Design review: a minibinder for a putative gamma-glutamylcyclotransferase

The target is a putative gamma-glutamylcyclotransferase from Pseudomonadota, and the sequence used may be a single domain of it.

Target sequence: MQNNDADALVNLRPENLFIYGSLAPGCPNHHIVDHIQGEWQPGTVEGYLVPKGWGAAMGFPGIVVTGSTKPKEKVKGMMLSSSQLRDNWAMLDDFEGEQYERIIVPVKLESGHIVDAYIYQIKPSK

Starting binder: QRRRRRLSAASRLSLARFRMKREILEILDEMIEELEEEGGDDEVTKEIIKRLEEIKKILAALP

A model of the two together, with the target as the first chain:
Amino acid sequence: MQNNDADALVNLRPENLFIYGSLAPGCPNHHIVDHIQGEWQPGTVEGYLVPKGWGAAMGFPGIVVTGSTKPKEKVKGMMLSSSQLRDNWAMLDDFEGEQYERIIVPVKLESGHIVDAYIYQIKPSK
Amino acid sequence: QRRRRRLSAASRLSLARFRMKREILEILDEMIEELEEEGGDDEVTKEIIKRLEEIKKILAALP
Repeated sequence: MQNNDADALVNLRPENLFIYGSLAPGCPNHHIVDHIQGEWQPGTVEGYLVPKGWGAAMGFPGIVVTGSTKPKEKVKGMMLSSSQLRDNWAMLDDFEGEQYERIIVPVKLESGHIVDAYIYQIKPSK
Repeated sequence: QRRRRRLSAASRLSLARFRMKREILEILDEMIEELEEEGGDDEVTKEIIKRLEEIKKILAALP
């Protein structure tokens, strides 16, 4: 169903980004997202960290969530909830580069709630 | 105003340096992966990988 009012209401809803690496508060690249107004909440995603991606050399290994047969672990991070993310996905995709892809995953918050959020995972091998 | 303009120019330079650093790290990762796949047990290959890993550490430590 497409009409301007429904599209406007969907566009006002906050989106979620789970940050487990250098973009997190207190980490070296946080300035990339510090202009995005929103709420930060700690949480976990099930996946496993690998020494891959350009961030790994800086101490920030990448996560693999999909396409793996390995047992998943709880990966801690911070979830940013913001209605401004919709205007920033292109910049964030460009910042992360070709080694990462953006997917949707369940995030478990400290409250126990499970919400969907975007995450940048290591692209699966071809 | 002058301080804001300087920070903006410095921010653009910093972003450009980051993008180049990222691209070089990505290339180094691809080189290491290929070397590991084709001859990871060979001692010369292991030494080359070790040097590439050292380059990655040096580059990652730059501001």

Everything below is computed, structures and outcomes alike: each verdict comes from a structure prediction model's own scoring of the interface, and nothing was measured in an assay.

The first variant carried a single substitution, E47A, on the binder's second helix. In the starting design, which served as the first reference, E47 had no lasting contact with the target. The modelled interface was essentially unchanged, and the reference stayed as it was. A47 made no lasting contact either, so removing the charge here probably had little to act on.

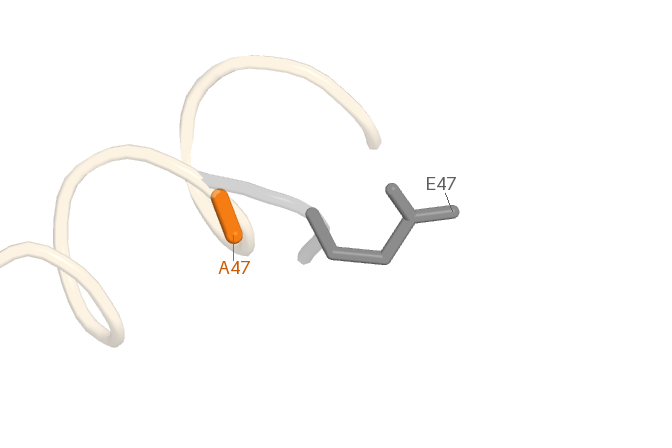
Close-up of E47A, with the old side chain in gray and the new one in orange; target residues would be blue, but none is close enough to be drawn. Each close-up shows one of several predicted models, with close polar atoms joined by dashes; some don't hold up in repeat predictions, and the text doesn't count them.

The next variant combined R19E, R22M, D29L and K56R. In the reference, R19 formed a salt bridge with target D94. R22 packed against W54 and G97 and hydrogen-bonded to the backbone of D94 and F95. D29 hydrogen-bonded to Q99, and K56 lay against A57. The combination was a poorer predicted binder and was not carried forward. The model gave no dependable placement for the new side chains, so their contacts cannot be read. One likely contributor is R19E, which sets a negative charge near the negative D94, but the four changes were not separated.

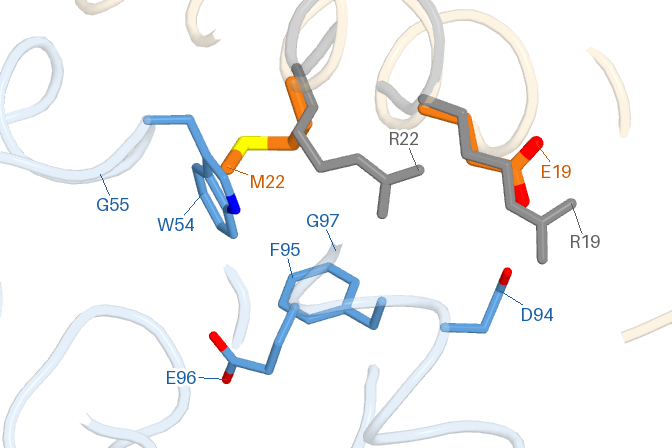
Close-up of R19E and R22M near target W54, D94, F95 and G97, with the variant laid onto the earlier design's pose.

Another variant brought together F18M, R19D, L25D and E26D, all on the first helix. F18 had packed against target W54 and F95, R19 had paired with D94, L25 had rested on W54, and E26 had packed against Q99. This set was computed to be unfavorable, and the reference was kept. Its contacts could not be placed reliably. The inference that fits best is one of charge: R19D faces D94 with a like charge, and L25D offers an acid to the aromatic W54. F18M and E26D cannot be judged separately.

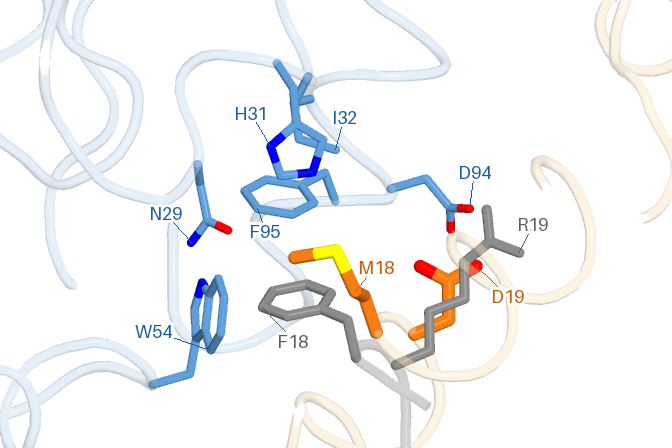
Close-up of F18M and R19D near target I32, W54, D94 and F95.

F18L, R22Y, L25Y and A60W were then tried together. F18 touched target W54 and F95. R22 packed on W54 and G97 and hydrogen-bonded to the backbone of D94 and F95. L25 sat on W54, and A60, on the second helix, packed against A57 and M58. The variant was predicted to bind more weakly, and the reference did not change. No trustworthy arrangement emerged for the new residues. Bulk may have been a problem, since A60W puts a very large side chain where a small one had fitted, though the blame could lie with any of the changes.

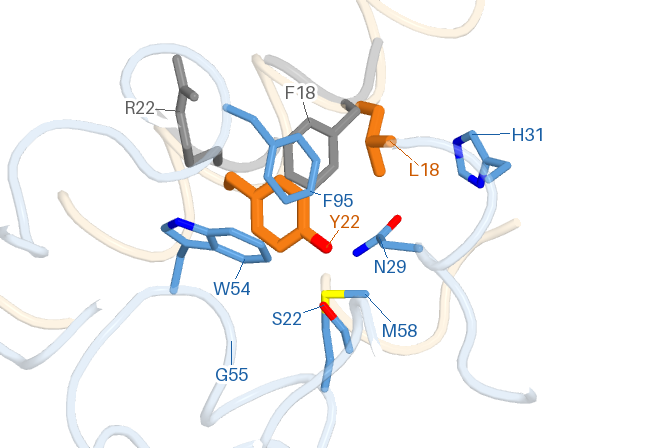
Close-up of F18L and R22Y near target W54, M58 and F95, with the variant laid onto the earlier design's pose.

E38N was tested alone. E38 lies on the first helix and had no lasting contact with the target. The result was level with the reference, which was retained. N38 stayed clear of the target too, so exchanging a charged side chain for a neutral polar one probably mattered little at this spot.

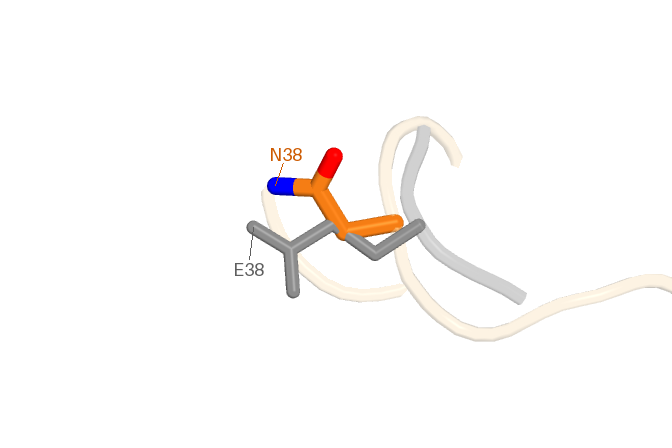
Close-up of E38N, with no target residue close enough to be drawn.

The following variant joined L25A, E26N, K56R and A60L. Before the change, L25 packed on target W54, E26 on Q99, K56 on A57, and A60 on A57 and M58. The substitutions were expected to hurt, and none was adopted. The model was unsure where the new side chains belonged. L25A offers W54 less greasy surface, while A60L asks for more room beside A57 and M58; either could plausibly contribute, but neither was isolated.

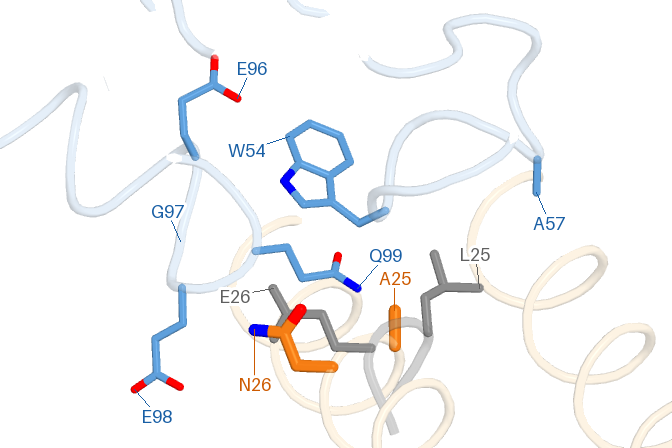
Close-up of L25A and E26N near target W54, G97 and Q99.

R3I, F18I, L25I and E38N came as a set. In the reference, R3, in the loop before the first helix, had no lasting contact, nor did E38. F18 packed on target W54 and F95, and L25 on W54. The modelled interface improved, and all four substitutions passed into the new reference. I18 kept W54 and F95 and also reached I32, while I25 stayed on W54. I3 and N38 remained without lasting contacts. Elsewhere, L7 now packed on H35, L15 on I32, and S14 hydrogen-bonded to H31. A compact, branched, greasy side chain at position 18 seems to suit this mixed aliphatic and aromatic patch, although the gain belongs to the set as a whole.

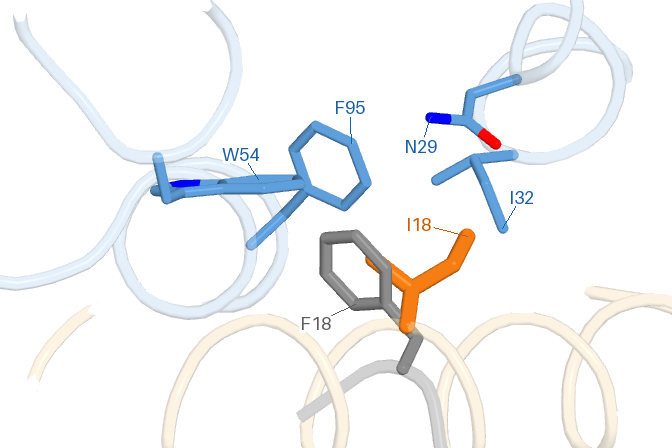
Close-up of F18I near target I32, W54 and F95.

L7F and S14R were introduced together. L7, in the loop, packed against target I32 and H35, while S14 both packed on H31 and hydrogen-bonded to it. The pair made a poorer predicted binder, so the reference stood. Neither new residue was placed with confidence. S14R replaces a small polar side chain with a long, positively charged one, which may fit less well beside H31, but L7F could be equally responsible.

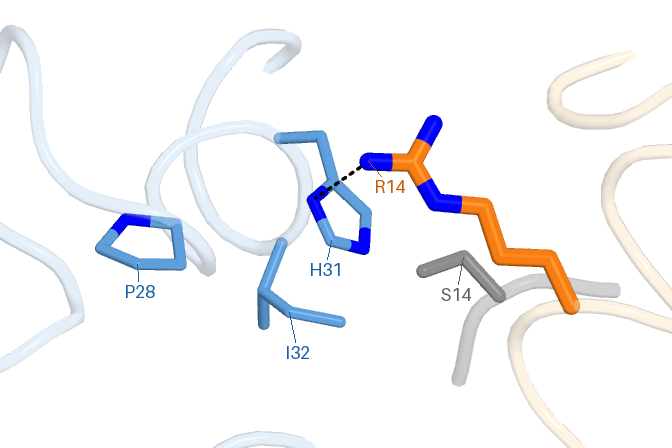
Close-up of S14R near target P28, H31 and I32.

R6G and L15F followed. R6, in the loop, made only marginal contact with target H35, and L15 packed on I32 and F95. The variant was computed to be favorable, and both changes entered the reference. G6 stayed at the margin of H35. F15 held I32 and F95 and extended to M91 and D94, and the binder's K21 now packed on M58. The larger aromatic ring probably covers more of this largely greasy surface, though R6G was not tested separately.

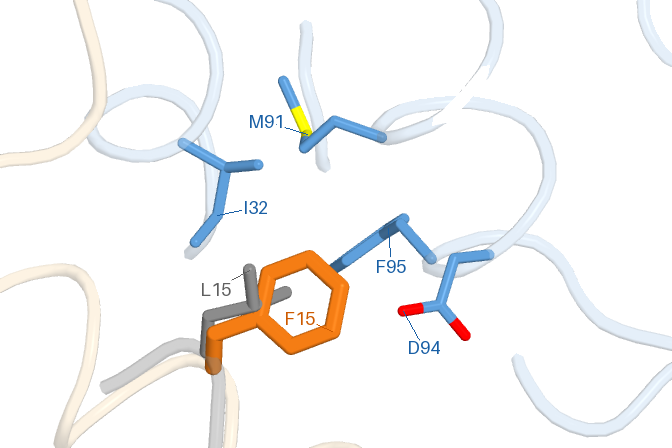
Close-up of L15F near target I32, M91, D94 and F95.

S11D and D29N were paired next. S11 made only slight contact with target H31 and I32, whereas D29 hydrogen-bonded to Q99. The modelled interface deteriorated sharply, and the pair was dropped. D11 kept the same slight contacts. N29 only grazed G53, W54 and Q99 and no longer showed the hydrogen bond, and S14 lost its packing on H31. Loss of the polar link to Q99 is a reasonable suspect, but S11D was changed at the same time.

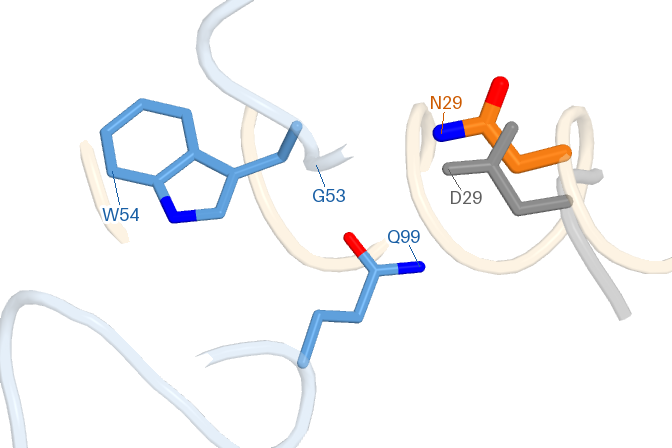
Close-up of D29N near target G53, W54 and Q99.

R4Y was tried by itself. R4, in the loop, had no lasting contact with the target. The variant was predicted to bind more tightly than the reference and replaced it. Y4 packed on M91 and hydrogen-bonded to D94, and neighboring I3 settled against A90, M91 and D94. Tyrosine pairs an aromatic ring with a polar hydroxyl, which plausibly suits a site where a greasy residue lies beside an acid.

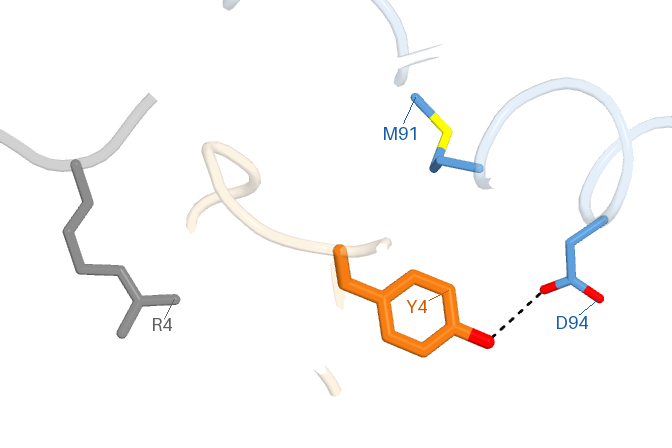
Close-up of R4Y near target M91 and D94, with the old binder laid onto the new pose.

R5T, F15Y, I25G and D29E were combined. R5 made slight contact with target H35 and N88. F15 packed on I32, M91, D94 and F95, I25 packed on W54, and D29 hydrogen-bonded to Q99. This variant was expected to hurt badly, and the reference remained. The new contacts could not be trusted. I25G removes the entire side chain that had covered W54, a likely cost, but the other three changes cannot be cleared.

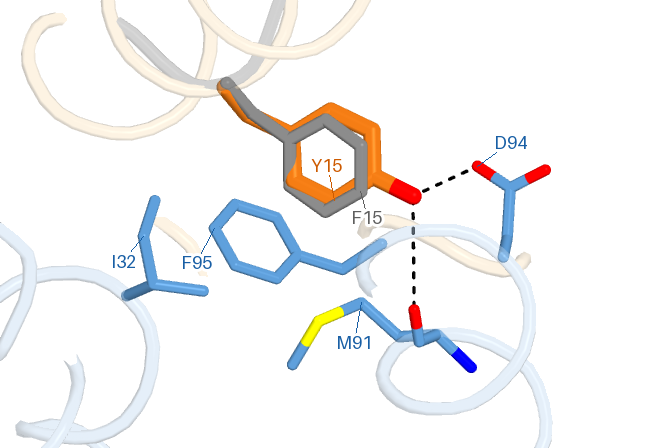
Close-up of F15Y near target I32, M91, D94 and F95.

D29T and A60Q were made together. D29 held its hydrogen bond to target Q99, and A60 packed on A57 and M58. The pair was computed to be strongly unfavorable and went no further. The model did not settle either new side chain. A60Q places a longer, polar group against greasy M58, which may be part of the trouble; the share due to D29T is unknown.

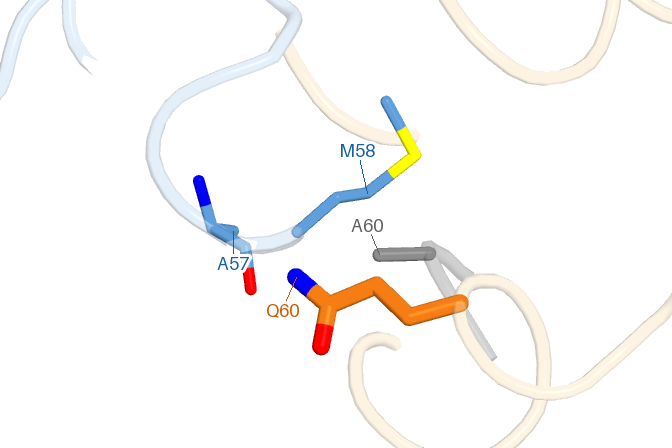
Close-up of A60Q near target A57 and M58.

R5P, S11D, K56A and L59I were tested as a set. R5 had slight contact with target H35 and N88, S11 with H31 and I32, and K56 with A57, while L59 had no lasting contact. The set was a better predicted binder, and all four changes were carried into the reference. P5 lost its slight contacts, D11 and A56 kept theirs, and I59 still had none. Y4 now packed on A90 and D94 as well, and R22 gained a salt bridge with D94, while I3 lost its packing on A90, M91 and D94. The contacts at the changed positions do not explain the gain.

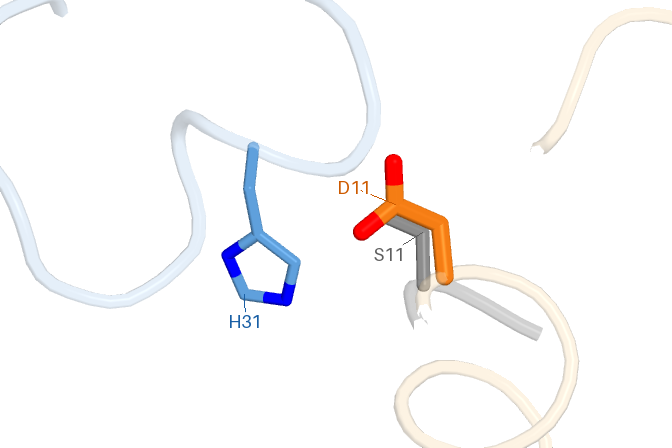
Close-up of S11D near target H31.

Y4P, L7I, I18V and A56F were then joined. Y4 packed on target A90, M91 and D94 and hydrogen-bonded to D94. L7 lay on I32 and H35, I18 on I32, W54 and F95, and A56 lightly on A57. The modelled interface became much worse, and the reference was kept. No new side chain had a dependable position. Y4P removes both the aromatic ring and the hydroxyl, a probable loss near M91 and D94, but the effects of the other changes remain mixed in.

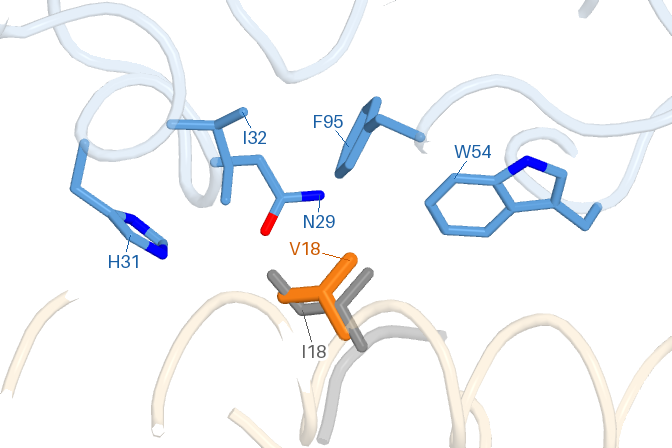
Close-up of I18V near target I32, W54 and F95.

F15R was made alone. F15 packed on target I32, M91, D94 and F95. The substitution was predicted to bind far more weakly and was rejected. R15 still packed on I32 and M91 but lost D94 and F95, and Y4 lost its hydrogen bond to D94 and its packing on A90 and D94. A charged side chain is probably a poor replacement for an aromatic one on this greasy patch, even with an acid nearby.

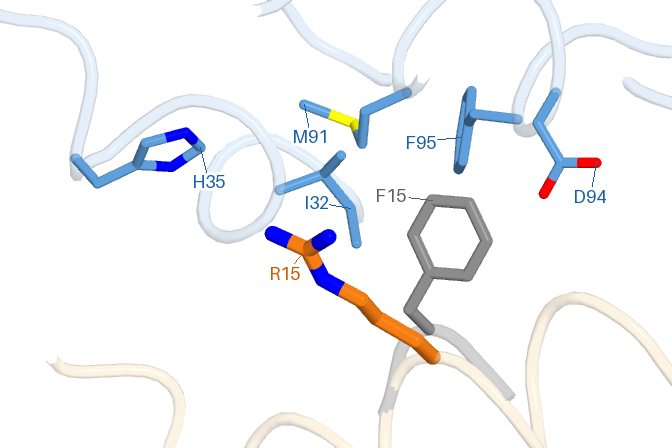
Close-up of F15R near target I32, M91, D94 and F95.

D29Q was also a lone substitution. D29 hydrogen-bonded to target Q99. The outcome was on a par with the reference, which was left in place. Q29 kept the bond to Q99 and added one to the backbone of G53, while R22 lost its salt bridge with D94. The new bond and the lost one may roughly offset each other.

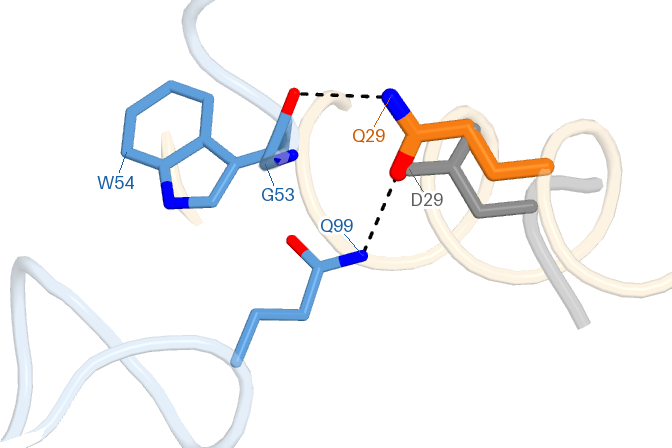
Close-up of D29Q near target G53, W54 and Q99.

The best design overall is therefore the reference set by R5P, S11D, K56A and L59I, built on the earlier accepted changes. It is predicted to be far better than the starting binder.

Best design: QRIYPGLSAADRLSFARIRMKREIIEILDEMIEELEENGGDDEVTKEIIKRLEEIAKIIAALP

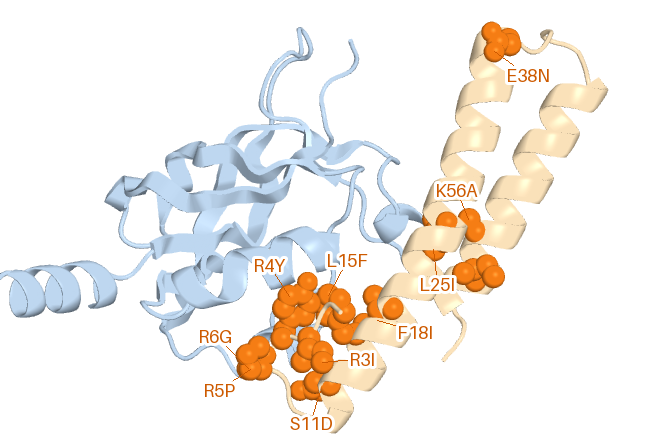
The whole complex, with the target in pale blue, the binder in pale orange, and the side chains that differ from the starting design as orange spheres.

The predictions favor a greasy core along the binder's first helix. Position 15 carries much of it and wants phenylalanine, against target I32, M91, D94 and F95; arginine there was costly on its own, and tyrosine appeared only in a poor combination. Isoleucine is favored at 18, over I32, W54 and F95, and at 25, over W54. In the loop, L7 covers I32 and H35, and Y4 adds packing on A90 and M91 with a hydrogen bond to D94; the gain from tyrosine at 4 was seen in isolation.

Around that core, the predictions favor matched polar contacts. R19 and R22 answer the acidic D94, and every replacement tried at either position came in a losing set, so keeping both arginines is the cautious choice. S14 hydrogen-bonds to H31, and E26 packs on Q99. Position 29 seems to need a side chain that keeps the hydrogen bond to Q99: aspartate and glutamine were about equal, while asparagine lost that bond in a much poorer pair. At 60, small alanine suits A57 and M58, and the larger residues tried there all came in losing sets.

What to avoid, on this evidence, is a negative charge facing D94, a charged residue in place of F15, and added bulk at 60, with the first and last less certain because other changes came with them. Positions 38 and 47 tolerated their single substitutions and look like poor places to seek gains through direct contact.